# Shaping a minibinder against an Oerskovia DUF3892 protein

The starting design is an 80-residue minibinder that lays two helices against its target, a DUF3892 domain-containing protein from Oerskovia.

Target sequence: MPFIRAIRTMQLDPDSEDEHPSGEPVEHLVAVLHSVTTTGTTTATSVVGVHRRIMAGERFRTFDERNHHQADVVARTDHHGHRALSTTVDGRTSDHLWRLPRF

Starting design: SKERERQEKVLKKMMKTLRSVEAAVSKRDWKRRERYDNIMDDVVLLYDSIFTNPNAKKDFEKLEKKFKKTLKDILKALAN

Here is the predicted structure of the unmutated complex.
Amino acid sequence: MPFIRAIRTMQLDPDSEDEHPSGEPVEHLVAVLHSVTTTGTTTATSVVGVHRRIMAGERFRTFDERNHHQADVVARTDHHGHRALSTTVDGRTSDHLWRLPRF
Amino acid sequence: SKERERQEKVLKKMMKTLRSVEAAVSKRDWKRRERYDNIMDDVVLLYDSIFTNPNAKKDFEKLEKKFKKTLKDILKALAN
Repeated sequence: MPFIRAIRTMQLDPDSEDEHPSGEPVEHLVAVLHSVTTTGTTTATSVVGVHRRIMAGERFRTFDERNHHQADVVARTDHHGHRALSTTVDGRTSDHLWRLPRF
Repeated sequence: SKERERQEKVLKKMMKTLRSVEAAVSKRDWKRRERYDNIMDDVVLLYDSIFTNPNAKKDFEKLEKKFKKTLKDILKALAN
């Protein structure tokens, strides 16, 4: 069970087909750093790679070294058809993924 | 170096382009979806290592060719 310990986000081009009329920048999750242990060496994997592994039955959790908090990672598809990830704590939606350090 | 910085920016653009076609690819056949996932993984991995990978130039050139072929195939499948 891999632990996601950091995330990489990217601002998408505001002239994309589905952009809001105001053109506001939107941050998207593109990659994660994960590890076999809570303190071990990390590996980078794309969001679509993580999504595929979860859909195949692999479990991912987030882990924050600073406070040792964890959350379950859930694969989602947004209304634009982009594969995305979210987190839950005891089945309830959590923003823990977005609180992780950036890399 | 300036070359690595340029390659980093191109890789970031590749990720944005792949994301723009993700929805369409996800609805198509599993073989095309697998090719998409493989090229996205390659782009992410090289992006993360572009400044430290001693083979970055060779890997970037291979990736650029693979990206162009994959994108062309995807766009043909999505033709209006």

On binder helix 1, K12, M15 and K16 meet the target strand from M10 to L12, while R19, E22 and A23 lie around target H28 and G81 to R83. On helix 2, D37, D41 and D48 pair with target arginines, and M40, V44 and Y47 supply packing.

All structures and effects on binding here come from computer modelling, not measurement. Each mutant is built on, and compared with, the best design so far, called the template.

## 1. L45I

Problem: What happens when L45I moves a branch point on helix 2?

Solution: The rank is about the same, and the template stays. Leucine and isoleucine both only graze target A44, so their difference in shape probably matters little.

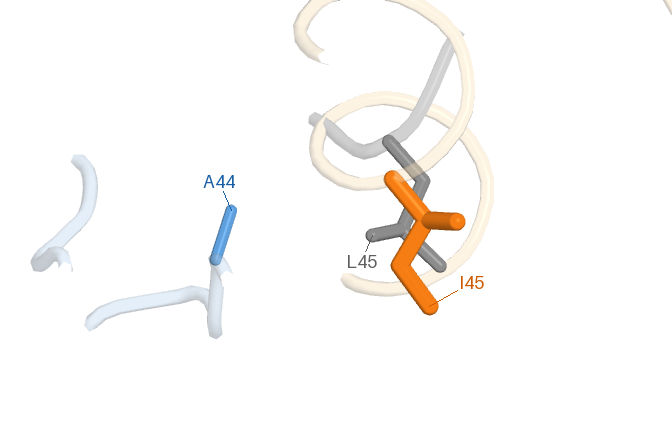
L45I beside target A44, with the old side chain gray, the new one orange and the target blue. These views use one predicted model apiece and draw its polar contacts as dashes; the text goes by what most predictions agree on, which may be fewer bonds.

## 2. E22W

Problem: E22W puts a large aromatic ring on helix 1. How does it fare?

Solution: It ranks far lower and is dropped. Binder E22 rests against target H82 and R83, forming a salt bridge with R83 and a hydrogen bond to its backbone. The mutant cannot be placed reliably, but lost charge and added bulk are both plausible causes.

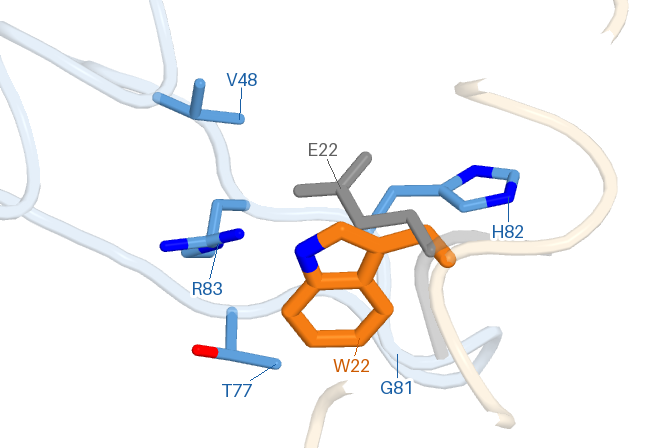
E22W overlaid on the template's pose, near target G81, H82 and R83.

## 3. S26K

Problem: What follows from S26K, which installs a long, positive side chain further along helix 1?

Solution: The modelled interface deteriorates sharply, so serine stays. Binder S26 only brushes target R83, yet the mutant has no dependable pose. Lysine may crowd or repel that arginine, the partner of binder E22 and D37.

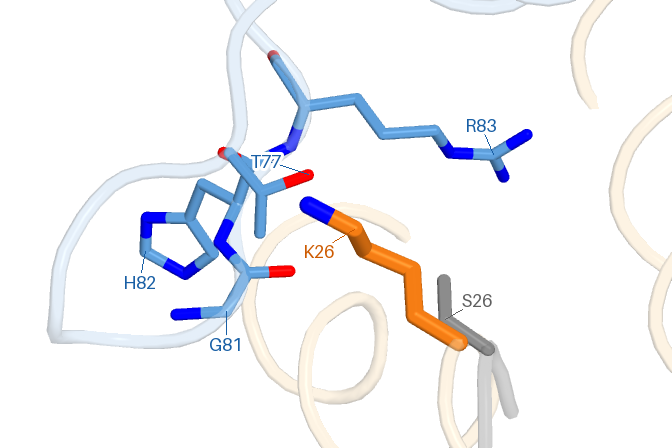
S26K overlaid on the template's pose, near target T77, H82 and R83.

## 4. D37Q

Problem: D37Q trades an acid on helix 2 for a longer, neutral amide. Where does it rank?

Solution: Far lower, leaving the template in place. Binder D37 forms salt bridges with target R52 and R83. Glutamine can hydrogen-bond but cannot balance their charge, which may be why no convincing arrangement emerges.

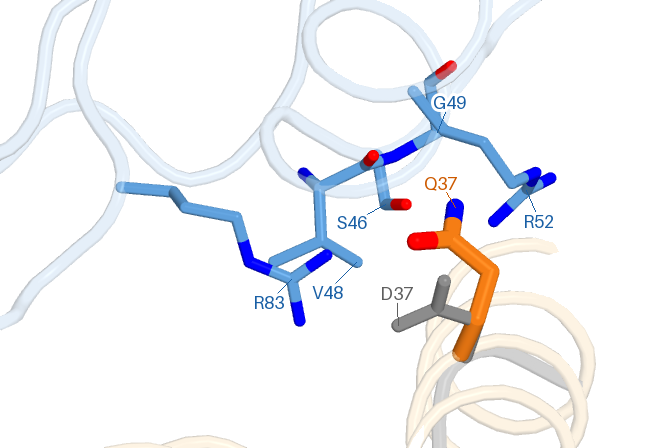
D37Q overlaid on the template's pose, near target V48, R52 and R83.

## 5. D41Q

Problem: How does the same swap fare one turn along, as D41Q?

Solution: This mutant also ranks far lower and is set aside. Binder D41 hydrogen-bonds to target S46 and pairs with target R52. The mutant's placement is uncertain, but the result suggests that this spot suits aspartate's short reach, its charge, or both.

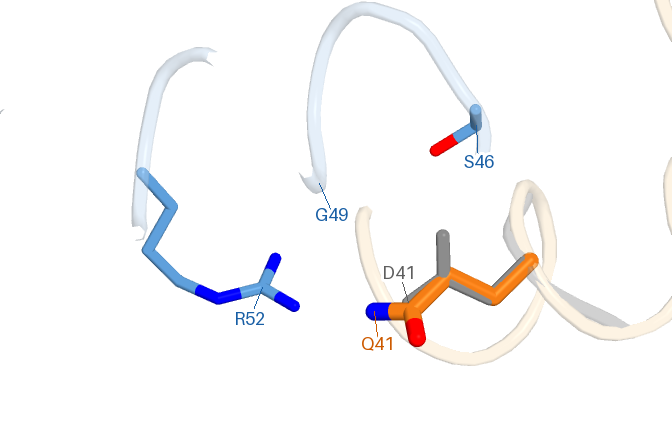
D41Q overlaid on the template's pose, near target S46, G49 and R52.

## 6. R19L

Problem: R19L replaces a charged residue on helix 1 with a hydrophobic one. What is the effect?

Solution: The modelled interface improves greatly, and the mutant becomes the template. Leucine gives up arginine's hydrogen bond to target H28 but retains the packing against H28 and H82 and the backbone hydrogen bond to H82. A compact, uncharged side chain plausibly sits more comfortably against these rings.

Elsewhere, binder K12 moves from target M10 to Q11 and L12, and binder K16 reaches the backbone of target D13. Binder A23 eases away from target G81, and binder D41 loses its salt bridge to target R52.

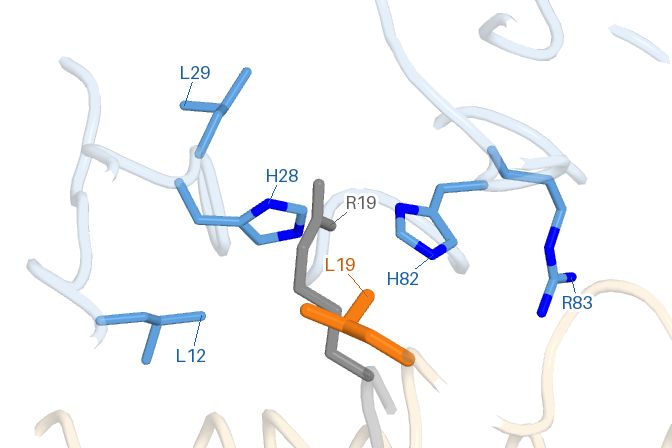
R19L among target L12, H28 and H82.

## 7. L19T+D41K

Problem: L19T+D41K puts threonine on helix 1 and reverses a charge on helix 2. What results?

Solution: The pair ranks far lower, and neither swap is kept. In the template, L19 lies against target H28 and H82, and D41 hydrogen-bonds to target S46. Threonine may cover the histidines poorly, and lysine may repel target R52, but with no trustworthy pose and two simultaneous swaps, the cause stays open.

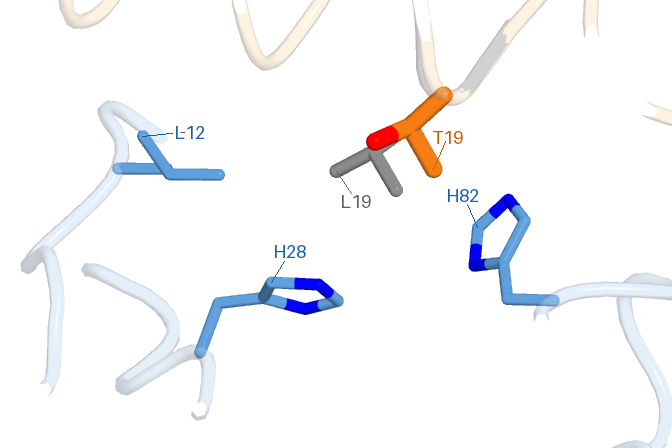
L19T overlaid on the template's pose, near target L12, H28 and H82.

## 8. D37W

Problem: How does helix 2 respond to the aromatic swap D37W?

Solution: The modelled interface deteriorates severely, and the template stands. Tryptophan cannot reproduce the salt bridges to target R52 and R83, and no reliable pose is found. Since glutamine also fares badly here, the missing negative charge is the likely common cause.

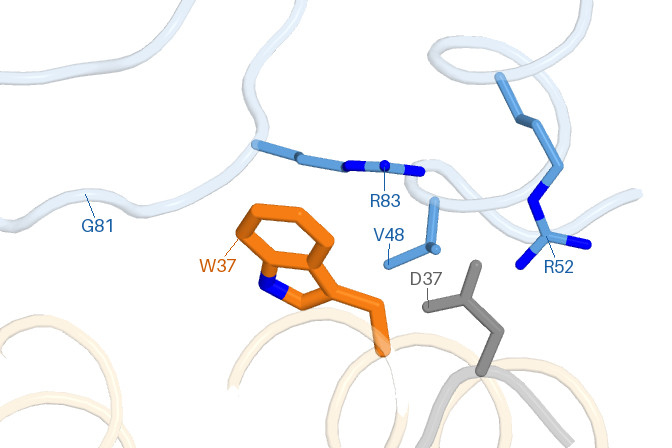
D37W with target V48, R52 and R83.

## 9. L19M+A23R

Problem: L19M+A23R lengthens side chains on neighboring turns of helix 1. How does it compare?

Solution: It ranks far lower and is discarded. Binder M19 touches target L12, H28 and H82 but lacks the backbone hydrogen bond that L19 makes to H82. Where binder A23 skims target H80 and G81, R23 presses on both, hydrogen-bonds to the H80 backbone and forms a salt bridge with target E17. These mostly richer contacts do not explain the drop, and neither swap can be singled out.

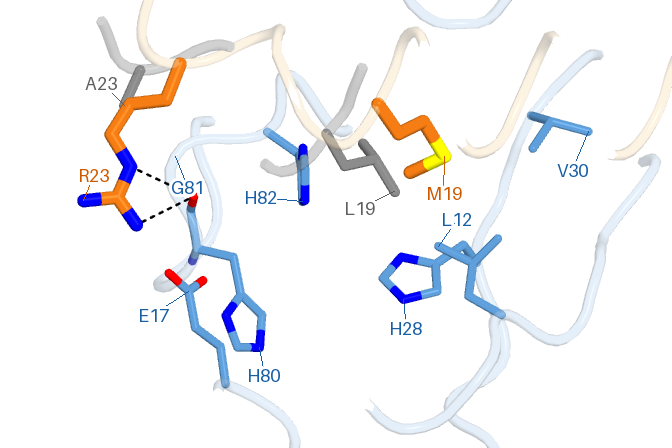
L19M+A23R with target L12, E17, H28, H80 and H82.

## 10. A23I

Problem: What does A23I, a branched hydrophobic swap on helix 1, do by itself?

Solution: The mutant ranks lower, so alanine remains. Isoleucine turns a glancing contact with target H80 and G81 into packing against both and H82. Meanwhile, binder K12 and K16 lose their contacts with target L12, and K12 its hydrogen bond to target Q11. Bulk here may nudge the helix away from that strand, a reading also compatible with the A23R mutant's low rank.

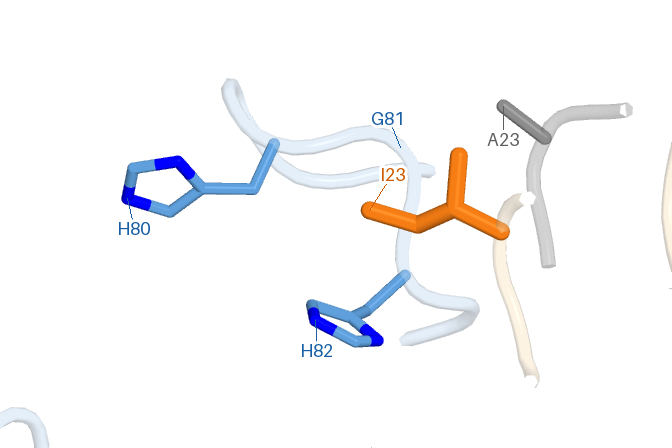
A23I against target H80, G81 and H82.

## 11. M15Y+R32L

Problem: M15Y+R32L adds a ring to helix 1 and removes a charge from helix 2. What is the outcome?

Solution: It ranks higher, and both swaps enter the template. Binder Y15 keeps methionine's contacts with target M10 and L12 and extends to H28 and V30, although binder L19 loses touch with H28. Binder position 32 makes no lasting target contact before or after. The ring's broader coverage is a plausible explanation, but neither swap is tested alone.

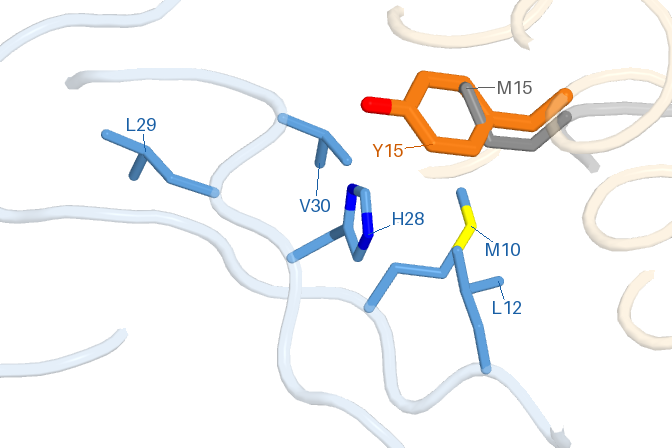
M15Y among target M10, L12, H28 and V30.

## 12. D48V

Problem: D48V exchanges an acid on helix 2 for a small hydrophobic residue. How does the rank respond?

Solution: The mutant ranks higher and takes over as the template. The salt bridge to target R8 disappears, but binder V48 packs against that arginine, retaining the backbone hydrogen bond to it and the contact with target F103. In addition, binder Y15 hydrogen-bonds to target H28, L19 regains that histidine, and binder Y47 reaches target V30. Nonpolar packing seems worth more here than a charge pair, whose partners must shed water to meet.

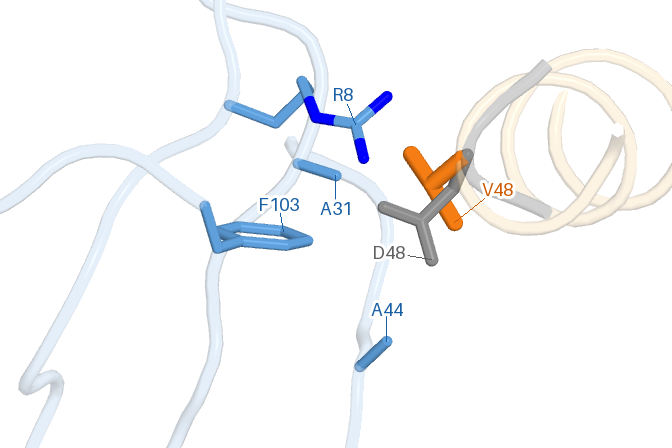
D48V with target R8, A31, A44 and F103.

## 13. L45Y

Problem: What comes of placing tyrosine on helix 2 with L45Y?

Solution: The modelled interface holds about level, and leucine is retained. In this template, L45 rests on target A44 and T45. Tyrosine instead covers target T45 and S46 and hydrogen-bonds to the S46 backbone. Together with L45I, this even trade suggests a tolerant position.

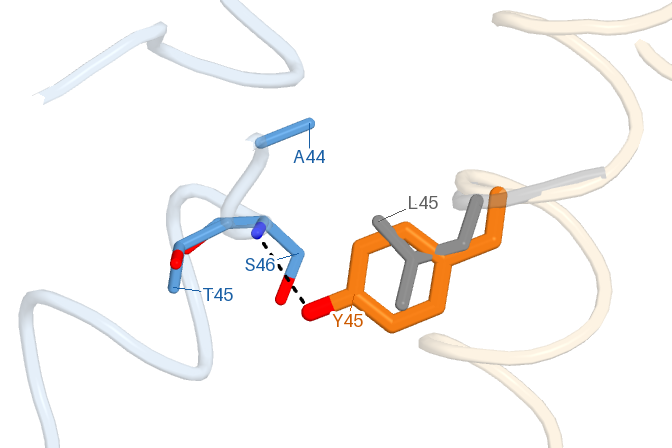
L45Y alongside target A44, T45 and S46.

## 14. Y15E

Problem: Y15E turns an aromatic residue on helix 1 into an acid. How does it fare?

Solution: The modelled interface deteriorates greatly, so tyrosine stays. Binder Y15 spans target M10, L12, H28 and V30. Glutamate keeps only V30 and forms a salt bridge with target R8 as the binder shifts. A charge pair apparently cannot make up for uncovering this largely nonpolar patch.

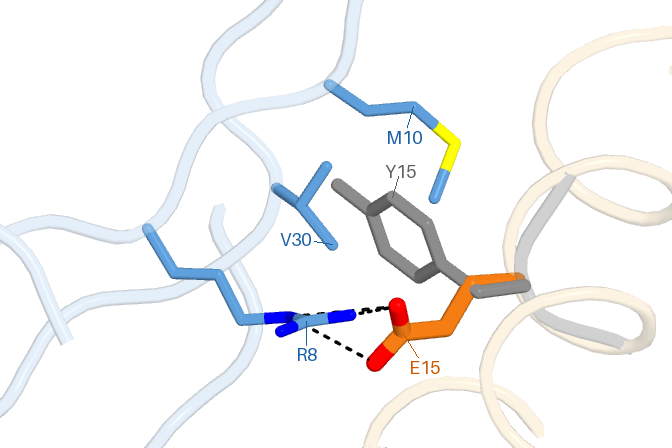
Y15E with target R8, M10 and V30, the old binder overlaid on the new pose.

## 15. M40I+Y47W

Problem: M40I+Y47W reshapes two side chains on helix 2. Where does the mutant land?

Solution: It ranks about level with the template and is not adopted. Binder I40 meets target V48 as methionine does, and binder W47 matches tyrosine's contacts with target R8, M10 and V30. Both swaps probably preserve the chemistry that matters, though opposing effects could cancel.

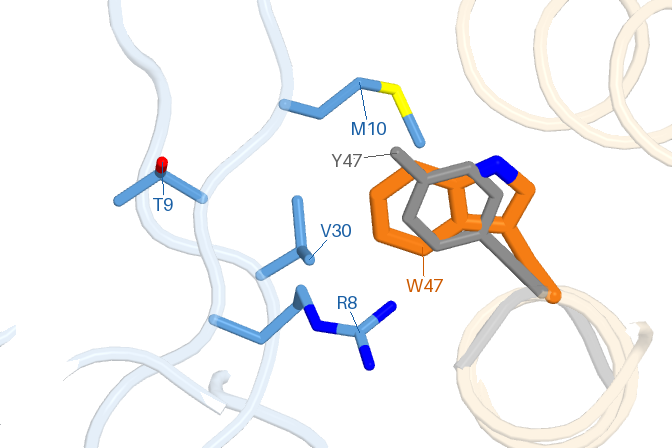
Y47W near target R8, T9, M10 and V30.

## 16. E8K+V10G

Problem: E8K+V10G reverses a charge and removes a side chain early in helix 1. What happens?

Solution: The rank hardly moves, and the template is unchanged. Neither position engages the target consistently in either design, which probably accounts for the result. Binder Y47 loses its packing with target V30, and binder V48 with target R8, at no evident cost.

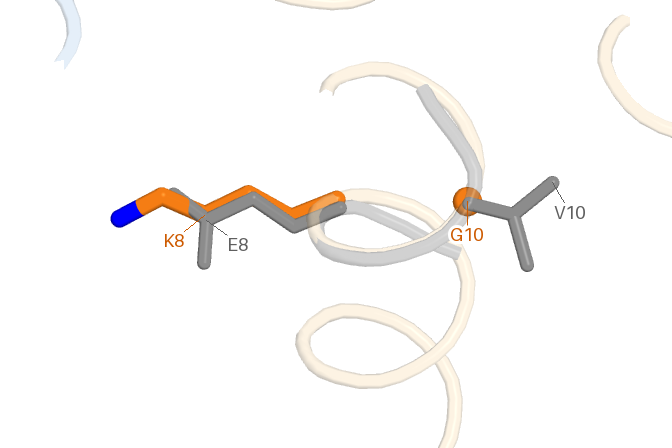
E8K+V10G, with no target residue near enough to draw.

## 17. K16T

Problem: K16T puts a short, neutral side chain on helix 1. What is the effect?

Solution: The mutant ranks much the same, and lysine is kept. Binder K16 hydrogen-bonds to the backbone of target D13 and pairs with D15, whereas threonine leans on target L12. The polar loop contacts may be worth little, or the new packing may offset their loss.

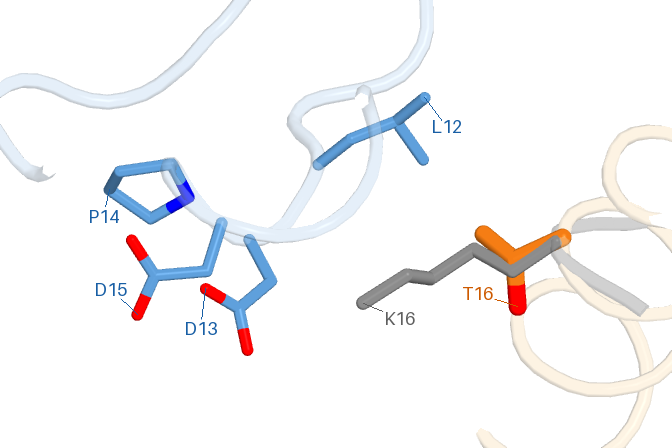
K16T beside target L12, D13, P14 and D15.

## The best design and what the target favors

The best design carries M15Y+R19L+R32L+D48V. It ranks far higher than the start, and its interface is predicted with confidence.

Final design: SKERERQEKVLKKMYKTLLSVEAAVSKRDWKLRERYDNIMDDVVLLYVSIFTNPNAKKDFEKLEKKFKKTLKDILKALAN

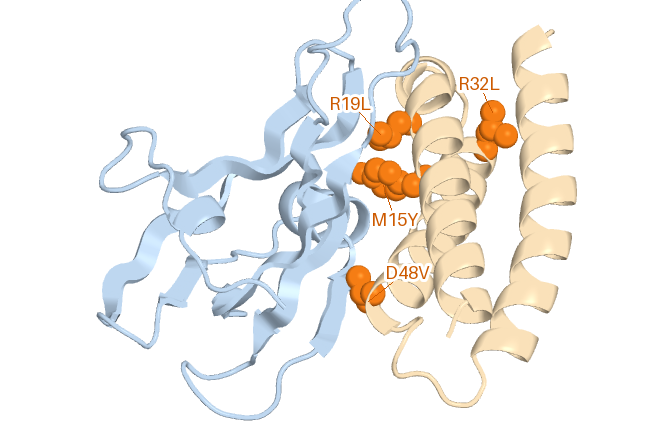
The final complex, with the target pale blue, the binder pale orange and the side chains changed from the start as orange spheres.

The predictions favor acids at binder positions 22, 37 and 41, facing target R83, R52 and S46. Every mutant that replaces one of them ranks far lower. This preference is local: beside target R8 and F103, valine at binder position 48 outranks aspartate.

Elsewhere, they favor well-fitted packing: tyrosine at binder position 15 over target M10, L12, H28 and V30, and leucine at 19 against target H28 and H82. Hydrophobic or aromatic residues at binder positions 40, 44 and 47 complete the modelled surface. Positions 16 and 45 tolerate the swaps tried, as do 8 and 10 when changed together.

For predicted binding, the things to avoid are removing the acids that face target R52 and R83, placing an acid at binder position 15, enlarging the alanine at 23, and putting lysine at 26.